# Editing a nanobody against an Alcanivorax DUF2218 protein

The target is a DUF2218 domain-containing protein from Alcanivorax, and the sequence used may be just one domain of it.

Target sequence: MFTTSATILTEQGQRLITRLGRHWGHKFDVTLSETELYIPFSATSHSRLTLNEGGLTAQISAAEPERLSTLKQVLTDHLQRFAKDQTLVFPWSD

Starting nanobody (VHH): QVQLVESGGGLVQAGDSLRVSCAGSGFDFPNYDLGWFRQAPGKEREFVASIDQVYDTEYADSVRGRFTISRDNAESMMYLQMNSLKPEDTAVYYCAATTKVSRDLSHESKYSYWGQGTQVTVSS

In silico complex, binder last:
């Protein structure tokens, strides 16, 4: 299992996980709480976005490194498109 | 405004390869599911292939193994690589897009936006 994480500095964290969860809830069996969004992309890949004091932390897990790389791009693109008037920075740990 | 513009169609011989392209503009391309459809003269428009926001793909049985769909979100482009072309592949090829996230992208009613089409003609 390959993993990565990024802590994104933003004041929009709650809005982002709510909008992303609503968006992908039509396709995946997401779990959304006040502080967390869980997205099961497949049996072997998922993402967890957790609110914190400075913004949100995005974690991604996948069974293959190429799939992990694809999901980093997917999540980066979607979060950036949902953000209002802010360029987000995604410092992926891997 | 959302725009989808196909290109790369043409006249080829059976067995040839051809790549058609779809340029998207006026929308957040990475947040859309995408598809290719085709319509031969006198026939209804039919599904060819789809690629969703997480890069999962679907293909019609008639093209599986010969056609490959891909997307380049950085350039807002979708492609259809068509190999081993047959005369029955002759059609106008349309790209389509939707934000309506769905598990089944093979039906044209799922798509909100359509291009004008590009003609592909495969001669014997």
């Amino acid at each position: 299992m390959f993993t990565t994480s990024a802590t994104i500095l933003t004041e929009q964290g709650q809005r982002l996980i709510t909008r992303l969860g609503r968006h992908w809830g039509h396709k995946f069996d997401v779990t959304l709480s006040e502080t967390e969004l869980y997205i099961p992309f497949s049996a072997t890949s998922h993402s967890r976005l957790t609110l914190n004091e400075g913004g949100l932390t995005a974690q991604i897990s996948a069974a293959e490194p190429e799939r992990l790389s694809t999901l980093k791009q997917v999540l980066t693109d979607h979060l950036q498109r949902f953000a209002k008037d802010q360029t987000l920075v995604f410092p992926w740990s891997d | 405004q959302v725009q989808l513009v196909e290109s790369g169609g043409g006249l080829v011989q059976a067995g040839d390869s051809l790549r058609v392209s779809c340029a998207g503009s006026g929308f957040d391309f990475p947040n859309y599911d995408l598809g290719w459809f085709r319509q031969a003269p006198g026939k209804e428009r039919e599904f060819v292939a789809s690629i969703d926001q997480v890069y999962d793909t679907e293909y019609a049985d008639s093209v599986r193994g010969r056609f490959t769909i891909s997307r380049d979100n950085a350039e807002s482009m979708m492609y259809l690589q068509m190999n081993s072309l047959k005369p029955e592949d002759t059609a106008v090829y349309y790209c389509a897009a939707t934000t309506k996230v769905s598990r089944d992208l093979s039906h044209e009613s799922k798509y909100s936006y359509w291009g004008q089409g590009t003609q592909v003609t495969v001669s014997s």

The site is mostly helical. One stretch of the target presents His23, Trp24, His26 and Lys27, followed by loop residues Phe28 and Asp29. Another presents Arg67, Thr70, Val74, Asp77, His78, Arg81 and Phe82, and a strand adds Phe41. The nanobody approaches with all three CDR loops. Numbering is sequential along each chain, without an antibody scheme.

Every structure here, and every gain, loss or lack of change, is a computational estimate rather than a measurement.

## 1. D28S

D28S, in CDR1, is predicted to be very harmful. The binder's Asp28 rests against the target's Arg81, and with serine the model finds no reliable binding arrangement. Serine is shorter and neutral, so it probably gives up a useful attraction to the arginine.

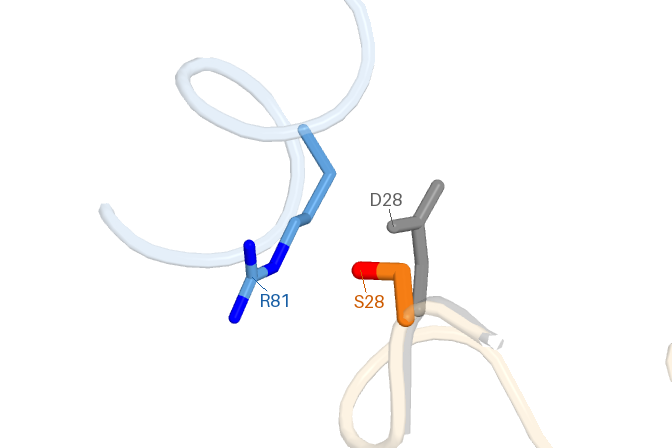
D28S laid onto the earlier design's pose beside Arg81, with the old side chain gray, the new one orange and target residues blue. These views use one predicted model apiece and draw its polar contacts as dashes; a bond that most other predictions lack is treated as absent in the text.

## 2. V54Q

With V54Q in CDR2, the nanobody is expected to be a much weaker binder. Its Val54 sits against the target's Trp24, Phe28 and Phe41 while its backbone hydrogen-bonds to Arg67. The variant's placement is uncertain, but a long, polar glutamine seems poorly suited to this aromatic patch.

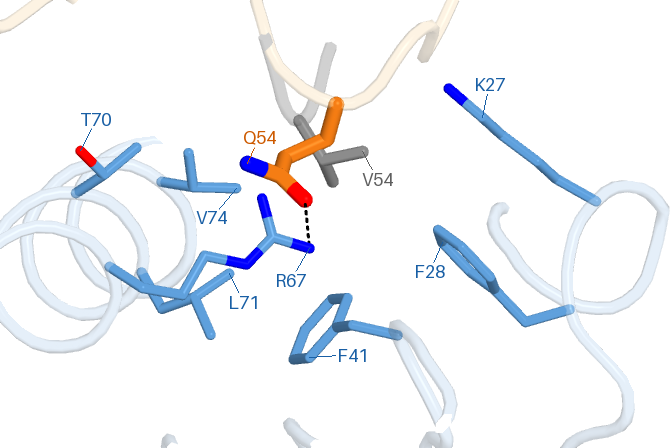
V54Q among the target's Phe28, Phe41, Arg67 and Val74.

## 3. D52E

Lengthening a CDR2 acid with D52E is predicted to be strongly harmful. The binder's Asp52 lies against the target's Lys27 and forms a salt bridge with it, whereas the glutamate variant cannot be placed with confidence. The charge is unchanged, which suggests that the extra methylene spoils a close fit.

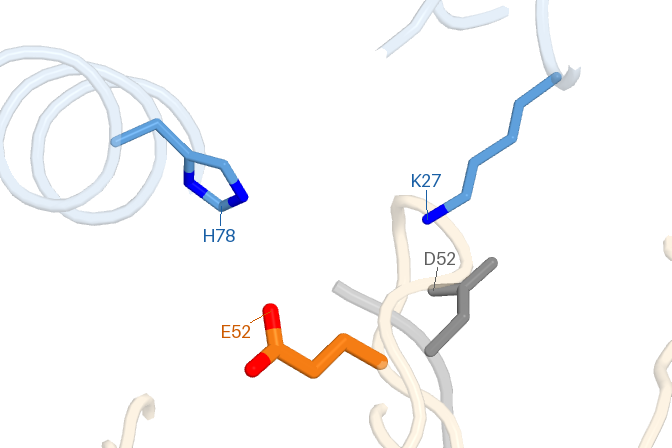
D52E near the target's Lys27 and His78.

## 4. P30T

P30T, in CDR1, is predicted to be very helpful. The binder's proline only grazes the target's His78 and Arg81, while threonine settles against Asp77 and His78. In CDR3, Arg103 also gains packing against the target's Lys27. Threonine offers a hydroxyl and frees the backbone from proline's ring, which may let the loop sit closer. This becomes the best design so far.

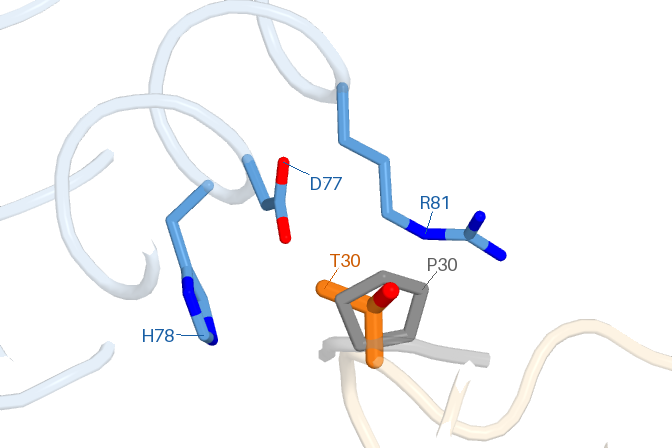
P30T with the target's Asp77, His78 and Arg81.

## 5. S102R

Adding S102R in CDR3 is expected to give a weaker binder. The backbone of the binder's Ser102 hydrogen-bonds to the target's Lys27, but arginine hardly reaches that residue, and neighboring Val101 loses contact with the target's His26. A bulky cation near a lysine plausibly shifts the loop away, and serine stays.

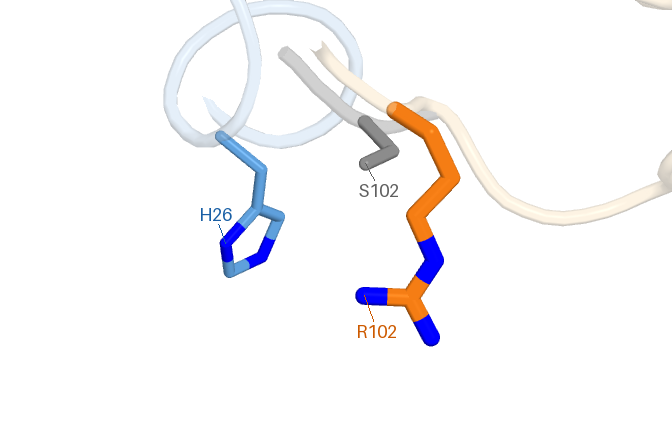
S102R beside the target's His26.

## 6. D28K

The charge reversal D28K is predicted to be severely harmful. In the best design so far, Asp28 forms a salt bridge with the target's Arg81. Lysine would replace that attraction with repulsion, a likely reason why no dependable complex emerges.

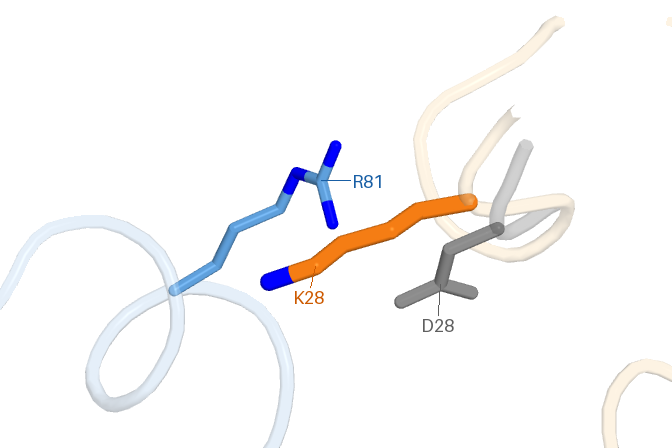
D28K laid onto the earlier design's pose next to the target's Arg81.

## 7. L105D

The CDR3 variant L105D is expected to be a far weaker binder. Leucine only brushes the target's Lys27, and aspartate gains a salt bridge to it, but the binder's Lys110 now also lies close to that lysine. Repulsion between the like charges may offset the gain, although the contacts do not clearly explain so large a loss.

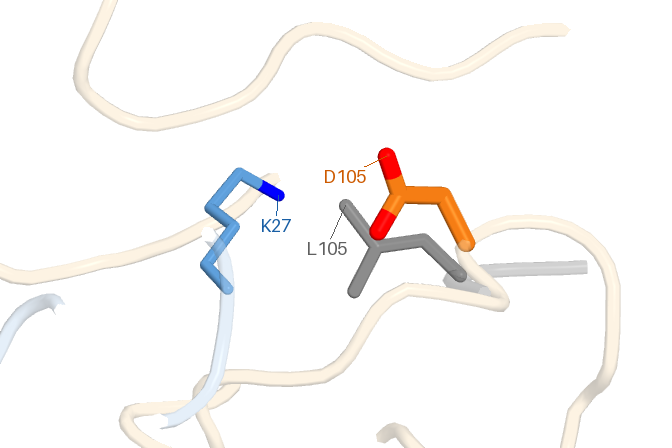
L105D beside the target's Lys27.

## 8. V101I

V101I, also in CDR3, is predicted to be harmful. Isoleucine lies against the target's His26 and Lys27, just as valine does. Elsewhere, the binder's Asn31 picks up contact with the target's His23, while Arg103 loses its packing on Lys27. The added bulk appears to rearrange the interface without finding a new partner of its own.

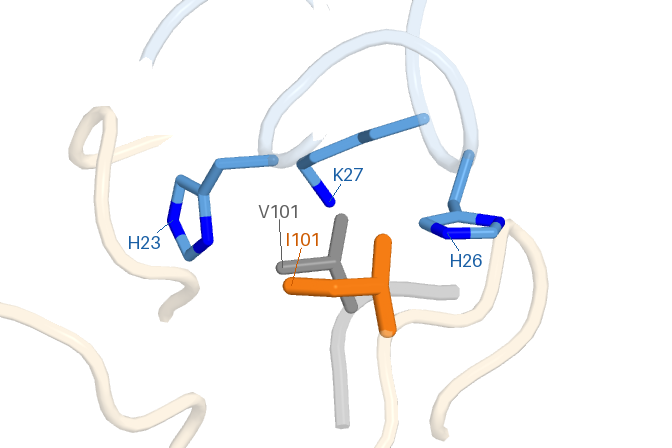
V101I with the target's His23, His26 and Lys27.

## 9. Y55F

Removing a CDR2 hydroxyl with Y55F is predicted to be very harmful in this design. The binder's Tyr55 covers the target's Thr70 and Val74, and the variant has no trustworthy docked position. The contacts leave this unexplained, since phenylalanine keeps the ring.

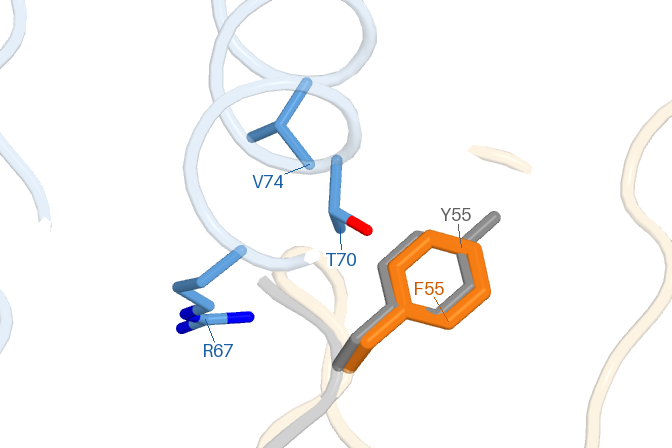
Y55F laid onto the earlier design's pose near the target's Arg67, Thr70 and Val74.

## 10. D33K

A much weaker binder is expected from D33K in CDR1. The binder's Asp33 sits just within reach of the target's Lys27, and the lysine variant cannot be positioned reliably. Despite the slight contact, an acid here probably helps accommodate Lys27, which another lysine would repel.

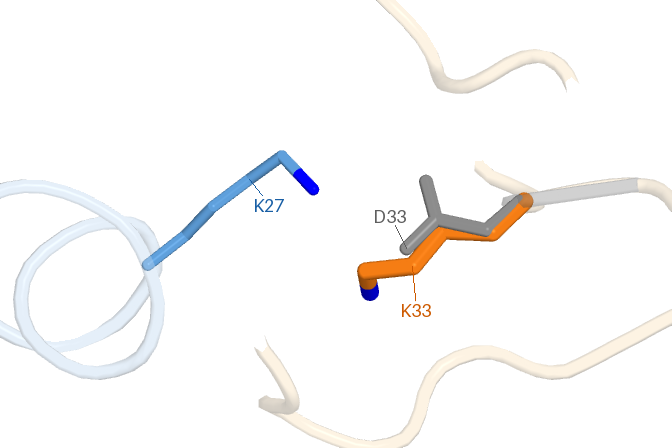
D33K laid onto the earlier design's pose beside the target's Lys27.

## 11. R103V

For R103V in CDR3, the predicted harm is large. The binder's Arg103 lies along the target's Lys27, hydrogen-bonds to its backbone and forms a salt bridge with Asp29. Valine has neither the reach nor the polar groups to take over, which likely explains why the model settles on no convincing complex.

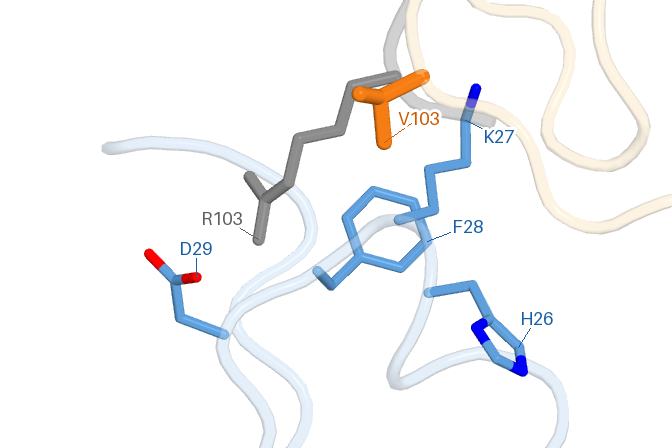
R103V laid onto the earlier design's pose near the target's His26, Lys27, Phe28 and Asp29.

## 12. N31F

N31F, in CDR1, is expected to make a much stronger binder. In the best design so far, Asn31 touches the target's Arg81, whereas phenylalanine spreads across His78, Arg81 and Phe82. Aromatic rings and arginine's flat guanidinium are good partners for a phenyl ring, so broader packing is the likely gain. The edit is carried forward with P30T.

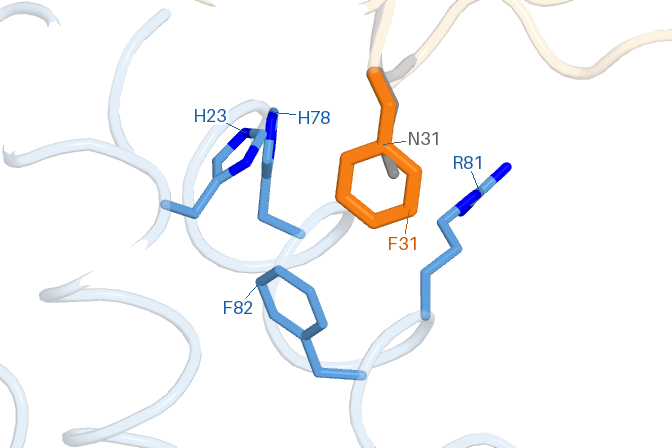
N31F among the target's His23, His78, Arg81 and Phe82.

## 13. D28Q

The neutral replacement D28Q is predicted to be harmful. The binder's Asp28 pairs with the target's Arg81, but glutamine holds no lasting contact with the target. Together with serine and lysine, this points to the negative charge as what matters, and aspartate stays.

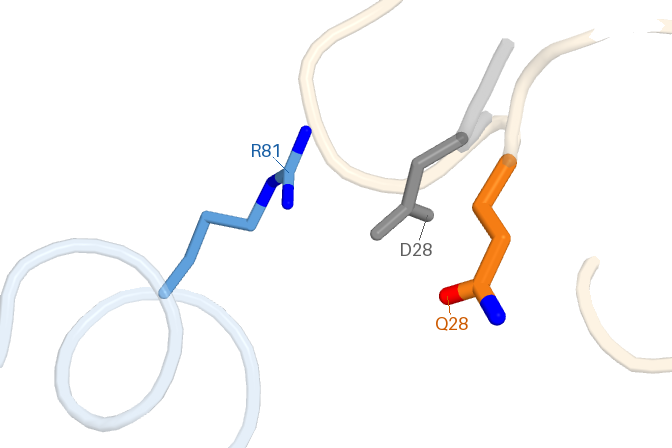
D28Q beside the target's Arg81.

## 14. V101N

V101N is predicted to be helpful. The binder's valine rests on the target's His23, His26 and Lys27, and asparagine trades that packing for a hydrogen bond to the His23 backbone. Nearby, the binder's Asp33 gains a salt bridge to Lys27, Gln53 packs against Trp24, and Arg103 bonds to the His26 backbone, although Ser102 loses its bond to Lys27. Given the isoleucine result, this spot seems to reward a well-placed polar group more than hydrophobic bulk. The variant becomes the best design so far.

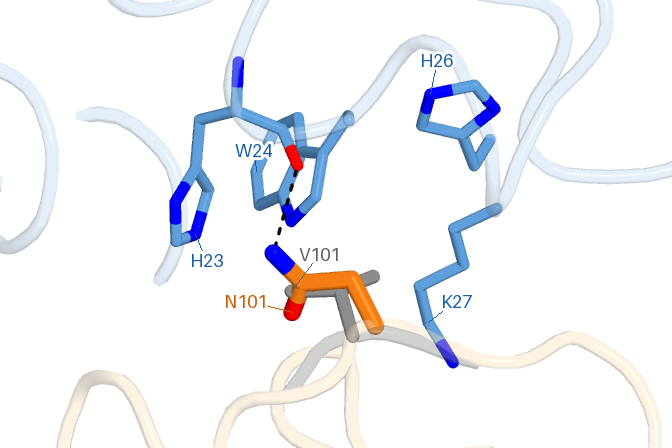
V101N with the target's His23, Trp24, His26 and Lys27.

## 15. Y55F

Made again with N31F and V101N present, Y55F is predicted to be harmless, with essentially no change. Phenylalanine covers the target's Thr70 and Val74 as tyrosine does. The improved interface may tolerate an edit that the earlier one could not, or the earlier loss may reflect uncertainty in the prediction. With nothing gained, tyrosine stays.

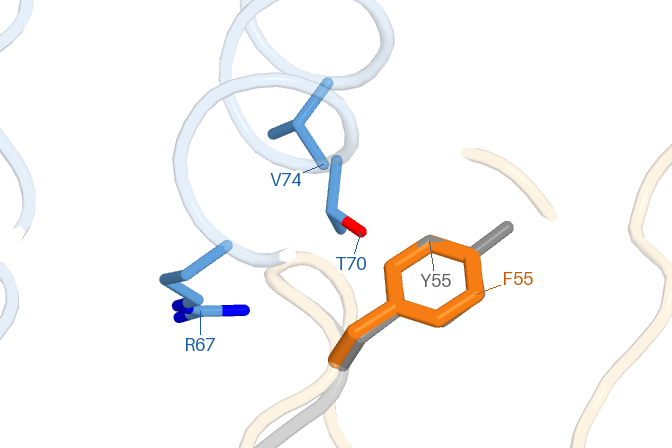
Y55F near the target's Arg67, Thr70 and Val74.

## 16. F31Y

F31Y is expected to yield a weaker binder. The binder's Phe31 now touches the target's His23 as well as His78, Arg81 and Phe82, and tyrosine keeps all of these except His23. The hydroxyl may nudge the ring out of its best position, and phenylalanine is retained.

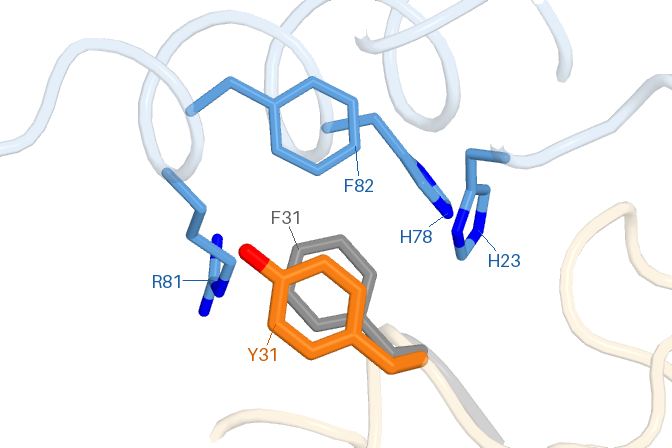
F31Y among the target's His23, His78, Arg81 and Phe82.

## The final design

The best design overall carries P30T + N31F + V101N. It is expected to be a much stronger binder than the starting nanobody, and its interface is modelled with confidence.

Final sequence: QVQLVESGGGLVQAGDSLRVSCAGSGFDFTFYDLGWFRQAPGKEREFVASIDQVYDTEYADSVRGRFTISRDNAESMMYLQMNSLKPEDTAVYYCAATTKNSRDLSHESKYSYWGQGTQVTVSS

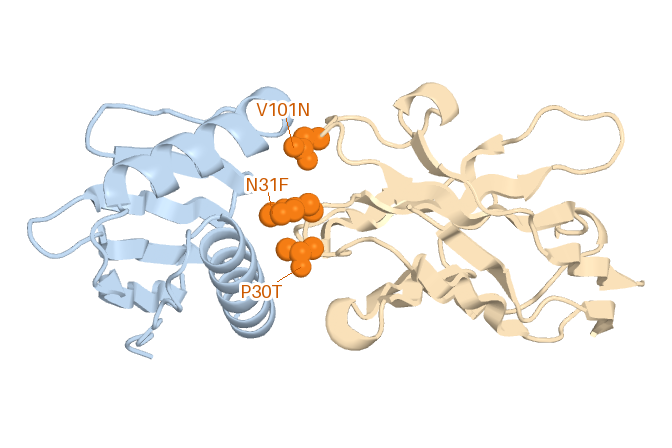
The whole final complex, with the target pale blue, the binder pale orange and the side chains changed by P30T + N31F + V101N as orange spheres.

## What this target wants from a binder

In CDR1, the predictions favor aspartate at 28 for the target's Arg81, threonine at 30 against Asp77, His78 and Arg81, and phenylalanine at 31 across His23, His78, Arg81 and Phe82. Around the target's Lys27, they favor aspartates at binder positions 33 and 52.

In CDR2, they favor a compact valine at 54 for the target's aromatic patch and a ring at 55 over Thr70 and Val74, with tyrosine the safer choice. The binder's Gln53 hydrogen-bonds to His23, Trp24 and His78, and its Asp56 pairs with Arg67, though neither was varied. In CDR3, they favor asparagine at 101 for the target's His23 backbone, a small serine at 102, and arginine at 103 reaching Asp29.

They disfavor losing the charge at binder position 28 or 103, adding positive charge at 33 or 102, a longer side chain at 52, glutamine at 54, more hydrophobic bulk at 101 and a ring hydroxyl at 31. Aspartate at 105 is also disfavored, a reminder that a new salt bridge need not improve predicted binding.